Redesigning a minibinder for a universal stress protein

The surface this binder covers combines one face of a helix, a loop rich in proline and aromatic residues, and smaller loops nearby. It offers hydrophobic side chains, exposed backbone and charges of both signs. The target is a universal stress protein from Thermodesulfobacteriota, possibly just one domain of it.

Target sequence: MNWRLEKILFPYDGSEEAAQAIKPALYLAKRDNAEVICLYVIHLPSIWAAPFDVSREDLLESLKVEAEKVLAEVAQKFQEEGIKVSKLVKEGSPANEIARTASEEDVDLIVMSSHGRHSTKSYLGSVARGVLDRTHKSVLIVKSPELPDPFEIP

Starting binder, a 63-residue helical miniprotein: YYARLMADLIIEFAEMYRRGEIKNEQIYREASREGMRILKAGKASRESVEDLRRRIMERVRNQ

This is the structural model for those sequences.
Amino acid sequence: MNWRLEKILFPYDGSEEAAQAIKPALYLAKRDNAEVICLYVIHLPSIWAAPFDVSREDLLESLKVEAEKVLAEVAQKFQEEGIKVSKLVKEGSPANEIARTASEEDVDLIVMSSHGRHSTKSYLGSVARGVLDRTHKSVLIVKSPELPDPFEIP
Amino acid sequence: YYARLMADLIIEFAEMYRRGEIKNEQIYREASREGMRILKAGKASRESVEDLRRRIMERVRNQ
């Protein structure tokens, strides 16, 4: 089989940490003329009741609006470089939905950050770890170092 | 982007109220209304999330 990227899954949550995967995904997509699927996963508790002024439907609606906005912004970065882009919003556990989407879309590579919106104190965030445990697809994990790289030249 | 953070905060307040950590109904109602207002307006930011958390937690400590 010819090793060539035709389809990249790009999970994205809008955080600064996740944004670090944009440039590597751009680079790879341009090199092989791969299409990019940008995926936002909405994660809400499956059983939830809040008293008074909050409903699950209202939260979900607001998060869908945010997801569309976040995906439009990142898709624009790929589109500006001539890359074919699709946008998907899924609801569920992030690791499960990323792995499921990679299978359903038959992607060649998942490109994602090691961390999302949470602390970088661990080497690998829970979503990235969960994806690696669930998919047979190749995954590129883009790291966001906490400390300056001592080997970088200023 | 910060809509997820605000939604998480709203959920946290609701759980705190359900568990009795927020005892004063008025504190909870104000927290949830403010959080939802900001979220629905599309104005969630790191600053607004942090400010709301700080203000409500201070009131919870003083309830």

Every structure and binding outcome here is computed, and none is measured. Each variant is compared with the parent sequence, the best design so far. Substitutions are always in the binder and come three at a time, so individual effects are inferences.

What happens with histidine in place of Tyr1, tryptophan in place of Asp8 and serine in place of Leu39? Tyr1 lies against target Gly14 and Ser15, Asp8 forms a salt bridge with target Arg117, and Leu39 touches target Ser62.

Result: Predicted binding is greatly reduced, and no reliable complex emerges. Giving up a charge pair and shrinking two packing residues may be too much together.

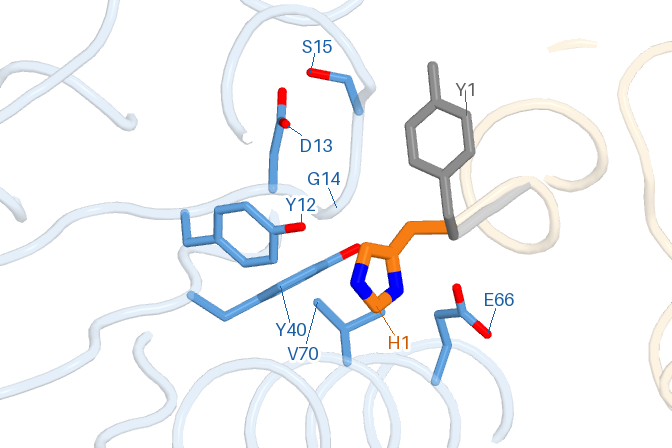
Histidine in place of Tyr1, overlaid on the parent pose near target Gly14, Ser15 and Glu66, with the old side chain gray, the new one orange and target residues blue. Only one of the repeated predictions is pictured each time, with dashes for its possible hydrogen bonds; a bond that most other predictions lack is treated as absent in the text.

How about threonine in place of Ile11, leucine in place of Arg33 and phenylalanine in place of Lys40? Ile11 nestles against target Pro45, Trp48 and Leu59, while Arg33 and Lys40 pair with target Asp53 and Asp58, respectively.

Result: The variant scores far below the parent, with its placement uncertain. It puts a hydroxyl in a hydrophobic patch and removes the partners of both aspartates, all plausible costs.

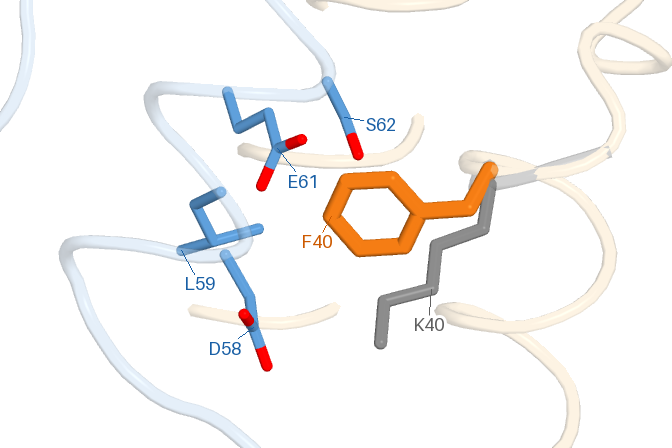
Phenylalanine in place of Lys40, overlaid on the parent pose near target Asp58 and Glu61.

Can the binder take proline in place of Asp8, glutamine in place of Leu39 and tyrosine in place of Lys40? The old residues meet target Arg117, Ser62 and Asp58, in that order.

Result: Computed binding goes down sharply, leaving no trustworthy pose. Proline lacks the backbone hydrogen that helices rely on, so it may distort the first helix.

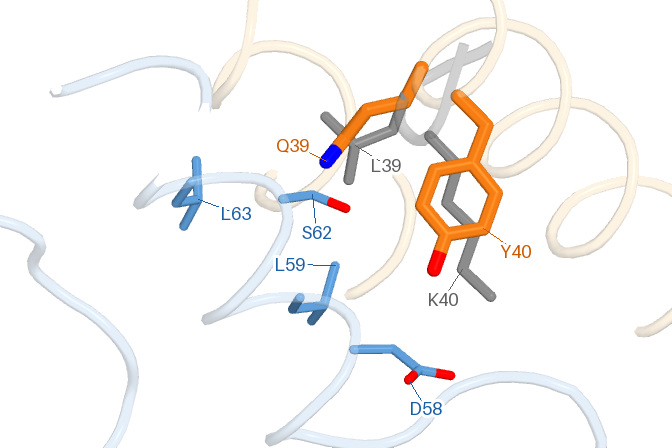
Tyrosine in place of Lys40 and glutamine in place of Leu39, overlaid on the parent pose near target Asp58 and Ser62.

What about tyrosine in place of Asp8, arginine in place of Ile10 and valine in place of Leu39? Ile10 rests on target Val54 and Leu59, and the other two reach target Arg117 and Ser62.

Result: The calculation strongly disfavors the variant and cannot dock it convincingly. Arginine would bring a charge to a hydrophobic spot.

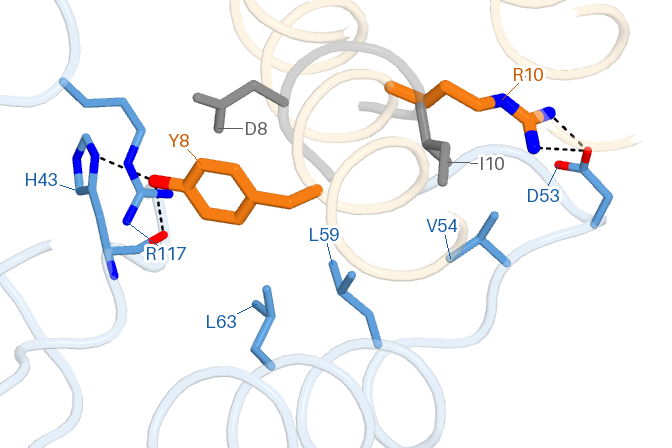
Tyrosine in place of Asp8 and arginine in place of Ile10, with target Val54, Leu59 and Arg117.

What follows from phenylalanine in place of Tyr1, glutamate in place of Ile10 and leucine in place of Ala14? Tyr1 meets target Gly14, Ser15 and Glu66, Ile10 covers target Val54 and Leu59, and Ala14 grazes target Trp48 and Ala50.

Result: This variant is predicted to bind much worse, with no dependable pose. Either charge at position 10 has now accompanied a loss, suggesting a need for nonpolar packing.

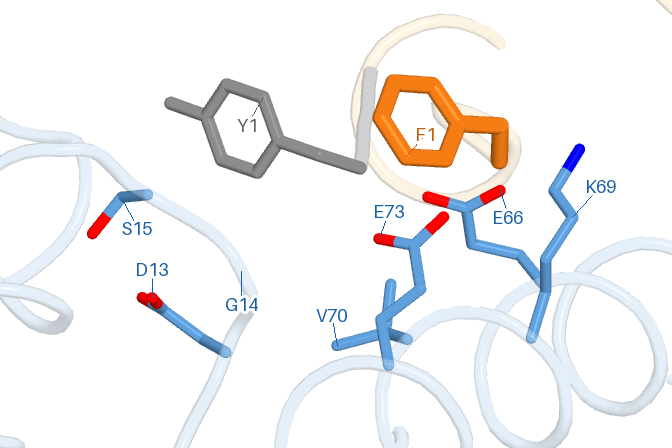
Phenylalanine in place of Tyr1, overlaid on the parent pose near target Gly14, Ser15 and Glu66.

How does the binder fare with serine in place of Arg4, glutamine in place of Asp8 and aspartate in place of Leu39? Arg4 touches target Leu63 and sits close to the like charge of target Arg117, Asp8's partner. Leu39 meets target Ser62.

Result: Predicted binding falls steeply, and the arrangement is unresolved. Any relief from repulsion may be outweighed by lost packing and the lost salt bridge.

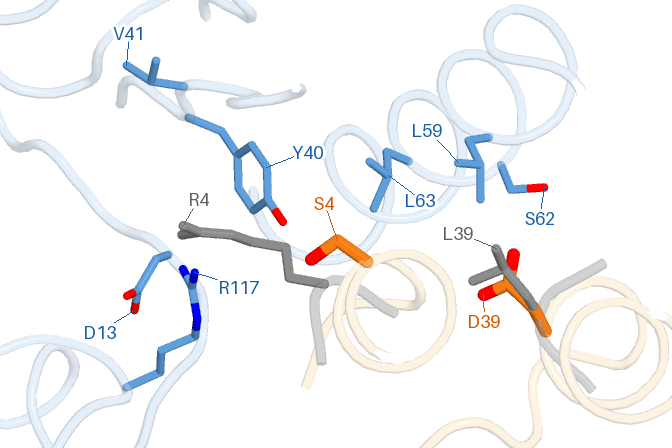
Serine in place of Arg4 and aspartate in place of Leu39, overlaid on the parent pose near target Ser62, Leu63 and Arg117.

What comes of proline in place of Arg4, lysine in place of Asp8 and histidine in place of Arg33? The first two old residues adjoin target Arg117, and Arg33 pairs with target Asp53.

Result: The variant scores below the parent and lacks a credible pose. Lysine could repel target Arg117, while the mostly neutral histidine is a poor stand-in for a salt bridge.

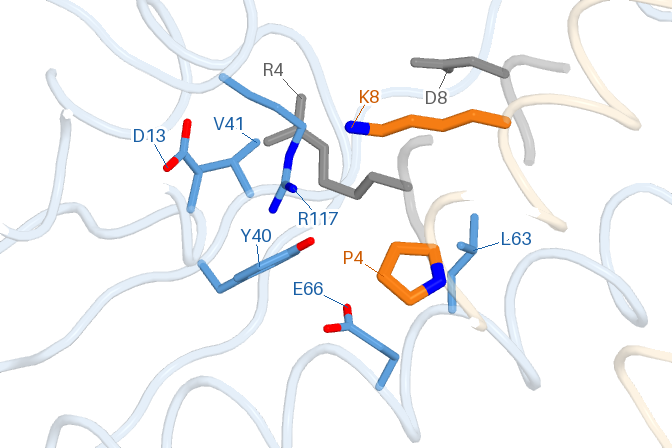
Proline in place of Arg4 and lysine in place of Asp8, with target Leu63 and Arg117.

What of a conservative set, lysine in place of Arg4, lysine in place of Arg29 and valine in place of Leu39? Arg4 contacts target Leu63 and Arg117, Arg29 lies on target Phe52, and Leu39 reaches target Ser62.

Result: Computed binding goes down, again without a reliable complex. Every charge is preserved, which points toward side-chain shape and reach.

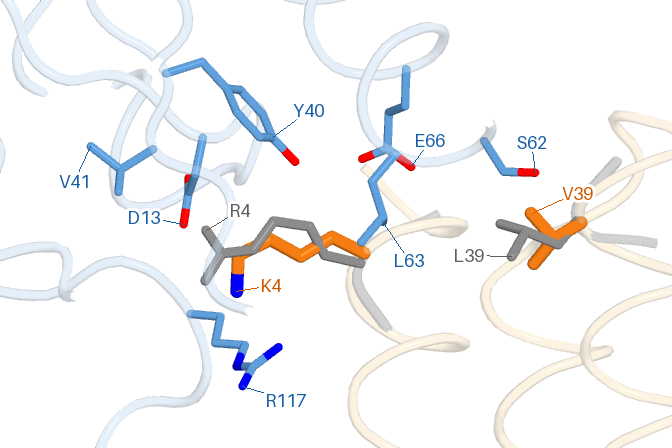
Lysine in place of Arg4 and valine in place of Leu39, with target Ser62, Leu63 and Arg117.

What happens with asparagine in place of Arg4, valine in place of Tyr28 and tryptophan in place of Lys40? Arg4 touches target Leu63 and Arg117, and Lys40 pairs with target Asp58. Tyr28 covers target Pro51 and Phe52, hydrogen bonding to the proline's backbone.

Result: The calculation disfavors this variant. Asn4 keeps only target Arg117, Val28 only target Phe52, and Trp40 touches target Asp58 without a salt bridge. Binder Ile10 also leaves target Val54, so thinner contact probably explains the decline.

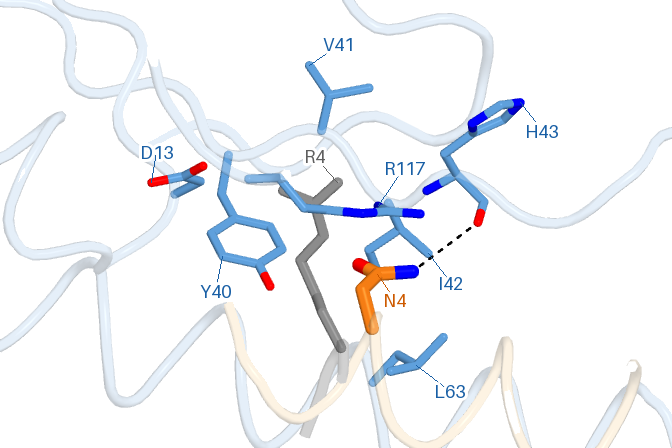
Asparagine in place of Arg4, with target His43, Leu63 and Arg117.

How about valine in place of Ile11, glutamine in place of Arg33 and leucine in place of Met36? Ile11 meets target Pro45, Trp48 and Leu59, Arg33 pairs with target Asp53, and Met36 spans target Val54, Asp58 and Leu59.

Result: Predicted binding is reduced. Val11 retains only target Trp48 and Leu36 only target Asp58, while Gln33 hydrogen bonds to target Asp53. The shorter side chains seem unable to fill the space around target Leu59.

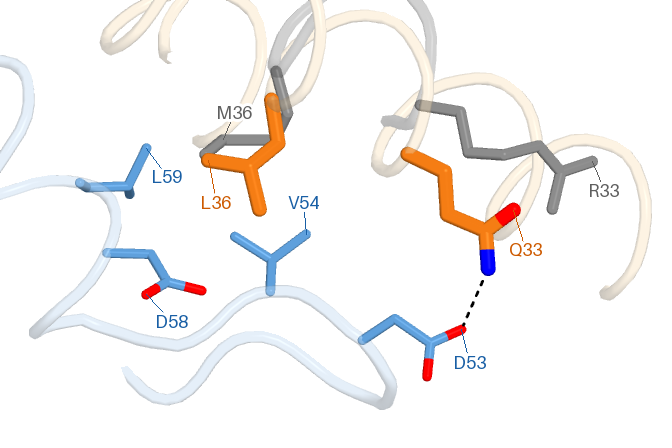
Leucine in place of Met36 and glutamine in place of Arg33, with target Asp53, Val54, Asp58 and Leu59.

What about glutamine in place of Asp8, phenylalanine in place of Glu25 and isoleucine in place of Tyr28? Asp8 pairs with target Arg117, Glu25 touches target Phe52, and Tyr28 covers target Pro51 and Phe52.

Result: The variant scores far below the parent and has no convincing placement. Simply offering target Phe52 hydrophobic neighbors appears insufficient.

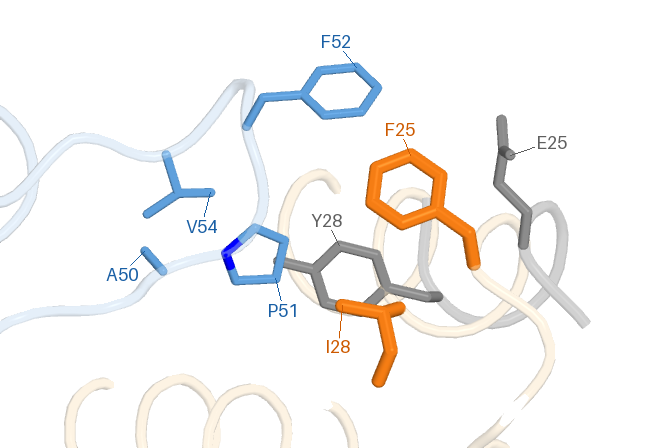
Isoleucine in place of Tyr28 and phenylalanine in place of Glu25, with target Pro51 and Phe52.

What follows from glutamine in place of Tyr2, alanine in place of Asp8 and alanine in place of Leu39? Tyr2 only brushes target Glu66, while the others engage target Arg117 and Ser62.

Result: Computed binding drops heavily, and the pose is uncertain. The alanines are the likelier cause, since each trims away an interacting side chain.

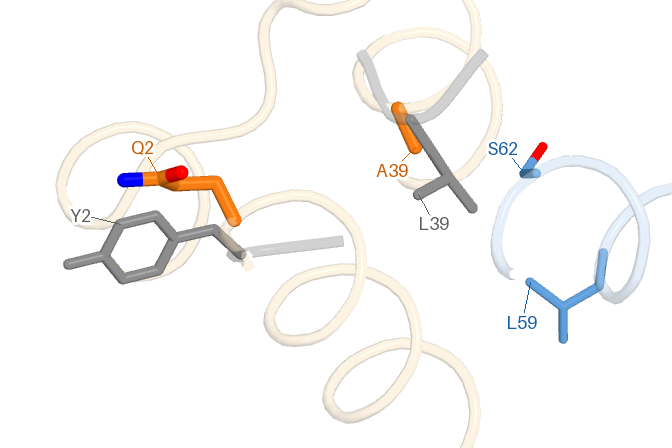
Alanine in place of Leu39 and glutamine in place of Tyr2, with target Leu59 and Ser62.

How does the binder fare with glutamine in place of Arg4, phenylalanine in place of Ile11 and alanine in place of Tyr28? Arg4 adjoins target Leu63 and Arg117, Ile11 meets target Pro45, Trp48 and Leu59, and Tyr28 covers target Pro51 and Phe52.

Result: Predicted binding is improved, and this becomes the parent sequence. Gln4 keeps the old packing without the repulsion and hydrogen bonds to the backbone of target His43, a combination the shorter asparagine missed. Phe11 adds target Leu44 and Pro51. Ala28 touches only target Phe52, and binder Ile10 and Ala14 now meet target Pro51, as though removing the tyrosine lets that loop settle against the first helix. Some contacts lapse, including binder Ile10 with target Val54.

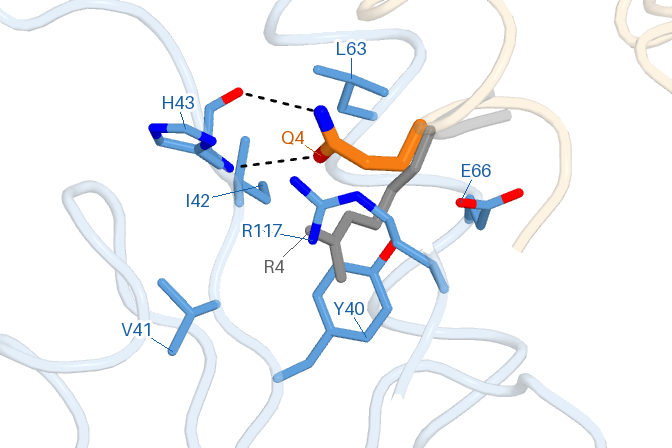
Glutamine in place of Arg4, with target His43, Leu63, Glu66 and Arg117.

What comes of tryptophan in place of Tyr2, isoleucine in place of Phe11 and glycine in place of Ala31? Tyr2 makes a backbone hydrogen bond to target Glu66, Phe11 fills the patch around target Trp48, and Ala31 has no lasting target contact.

Result: The calculation favors this variant, making it the new parent sequence. Ile11 keeps the phenylalanine's partners except target Leu44, so the ring appears dispensable. Binder Tyr1 gains a backbone hydrogen bond with target Asp13, Ile10 regains target Val54, and Ala14 reaches target Phe52, though some bonds to target Glu66 and Asp53 disappear. Neither Trp2 nor Gly31 steadily touches the target, so the contacts leave the source of the gain unclear.

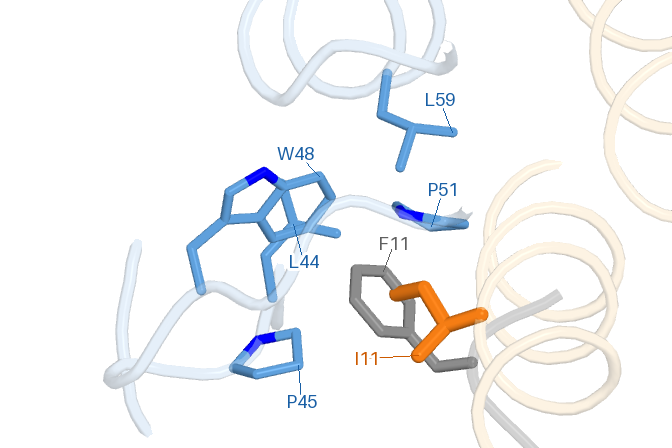
Isoleucine in place of Phe11, with target Leu44, Pro45, Trp48, Pro51 and Leu59.

What happens with alanine in place of Leu5, methionine in place of Arg18 and phenylalanine in place of Leu39? Leu5 skims target Arg117, Arg18 hydrogen bonds to the backbone of target Ala49 and Ala50, and Leu39 touches target Ser62.

Result: The variant is predicted to bind much worse. Phe39 spreads across target Leu59, Ser62 and Leu63, but Ala5 and Met18 make no lasting contact, and binder Ile11 loses target Pro51. Methionine cannot donate arginine's hydrogen bonds, which may release the loop.

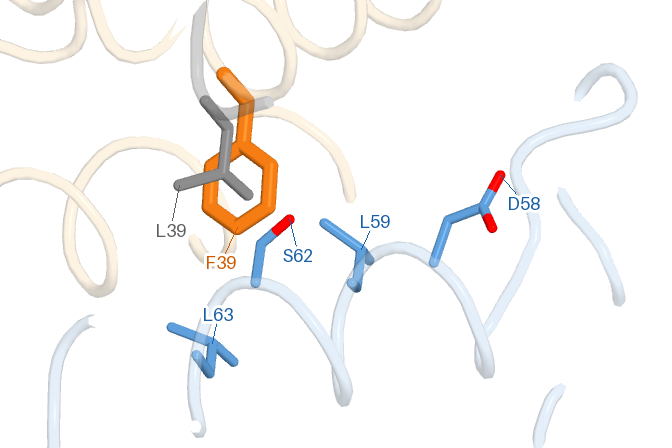
Phenylalanine in place of Leu39, with target Leu59, Ser62 and Leu63.

How about valine in place of Ile11, methionine in place of Ser32 and alanine in place of Leu39? Ile11 contacts target Pro45, Trp48, Pro51 and Leu59, Ser32 meets target Phe52, and Leu39 meets target Ser62.

Result: Predicted binding is greatly reduced. Val11 holds only target Pro45, and Ala39 scarcely reaches target Ser62. Met32 extends to target Pro51 and Val54 while binder Ile10 loses both, suggesting that the methionine competes for the same space.

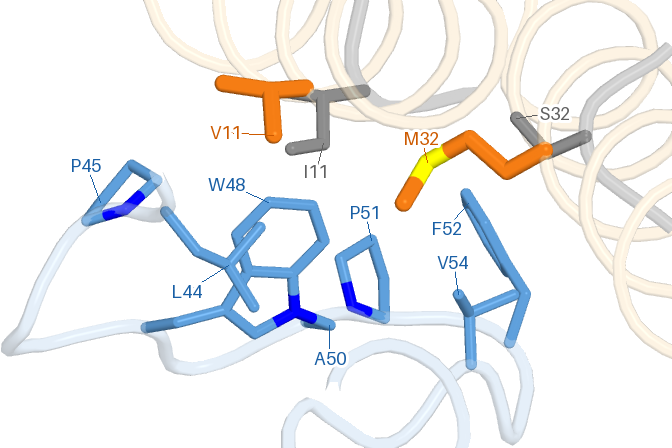
Valine in place of Ile11 and methionine in place of Ser32, with target Pro45, Trp48, Pro51, Phe52 and Val54.

What about valine in place of Ala7, aspartate in place of Asn24 and tyrosine in place of Ala28? The alanines touch target Leu63 and Phe52, respectively, and Asn24 lies in a loop without steady target contact.

Result: Computed binding goes down sharply. Val7 adds target Leu59, Asp24 stays clear, and Tyr28 covers target Pro51 and hydrogen bonds to the backbone of target Phe52. However, binder Ile11 loses target Pro51 and Leu59, and Ala14 also loses the proline. The larger residues may wedge the first helix away.

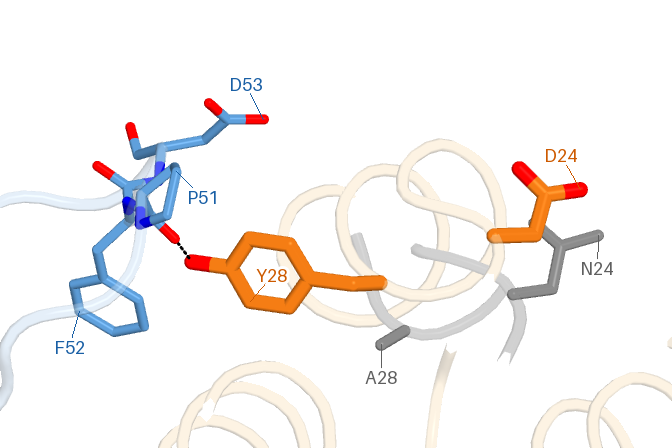
Tyrosine in place of Ala28 and aspartate in place of Asn24, with target Pro51, Phe52 and Asp53.

What follows from phenylalanine in place of Tyr1, tryptophan in place of Gln4 and phenylalanine in place of Ser32? Tyr1 hydrogen bonds with target Asp13, Glu66 and Arg117, Gln4 with the backbone of target His43, and Ser32 touches target Phe52.

Result: The variant scores far below the parent. Phe1 merely rests on target Arg117, and Trp4 hydrogen bonds to target Tyr40 instead. Phe32 reaches target Trp48 and Val54, but binder Ile10 loses target Pro51 and Val54, echoing the apparent crowding by methionine.

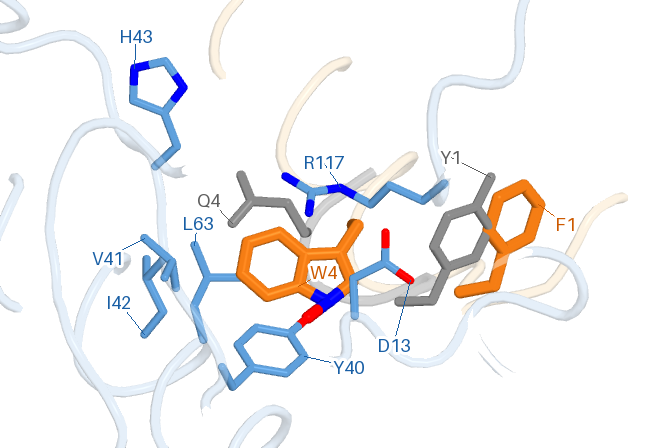
Tryptophan in place of Gln4 and phenylalanine in place of Tyr1, with target Asp13, Tyr40, His43 and Arg117.

What comes of tryptophan in place of Gln4, phenylalanine in place of Asp8 and valine in place of Ile11? Gln4 engages target His43, Leu63 and Arg117, Asp8 now only grazes target His43 and His118, and Ile11 fills the hydrophobic patch.

Result: The calculation strongly disfavors it. Trp4 keeps the bond to target His43 but joins Phe8 against target Trp48, while Val11 loses target Pro45 and Leu59. Binder Tyr1 and Arg18 lose packing on target Asp13 and Ala49, respectively, suggesting a shifted first helix.

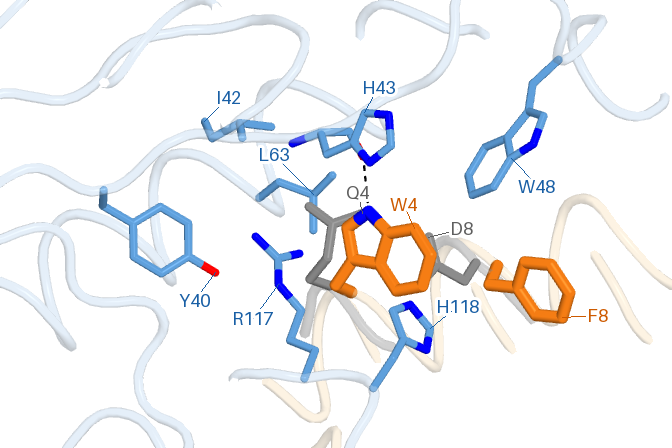
Tryptophan in place of Gln4 and phenylalanine in place of Asp8, with target His43, Trp48, Arg117 and His118.

The best design overall has tryptophan in place of Tyr2, glutamine in place of Arg4, alanine in place of Tyr28 and glycine in place of Ala31, with Ile11 restored. It is predicted to bind far better than the starting binder, through a confidently modelled interface.

Final sequence: YWAQLMADLIIEFAEMYRRGEIKNEQIAREGSREGMRILKAGKASRESVEDLRRRIMERVRNQ

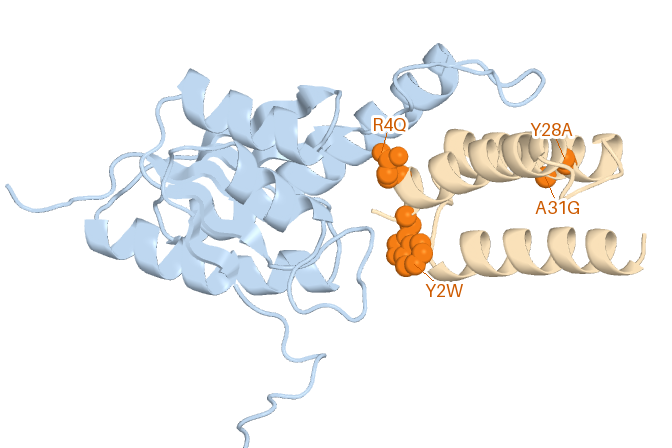
The final complex, with the target pale blue, the binder pale orange and side chains that differ from the start as orange spheres.

For this target, the predictions favor a hydrophobic center with polar anchors around it. Binder Ile10, Ile11 and Met36 together cover target Pro45, Trp48, Pro51, Val54 and Leu59. Position 11 accepts isoleucine or phenylalanine, whereas every variant with valine or threonine there scores lower. Small residues at binder positions 7, 14, 28 and 32 appear to let that center close, with Ala28 and Ser32 leaving room beside target Phe52.

Around the edge, the predictions favor Tyr1 against the target's Asp13 loop, a neutral Gln4 reaching the backbone of target His43, Arg18 bonding to the backbone of target Ala49 and Ala50, and Arg33 paired with target Asp53. No variant that replaces binder Asp8, Leu39 or Lys40 improves on its parent, although those substitutions are never tested alone. The calculations argue against charge at position 10, proline in the first helix, and bulky additions that gain contacts of their own while pulling Ile10 and Ile11 away from the target.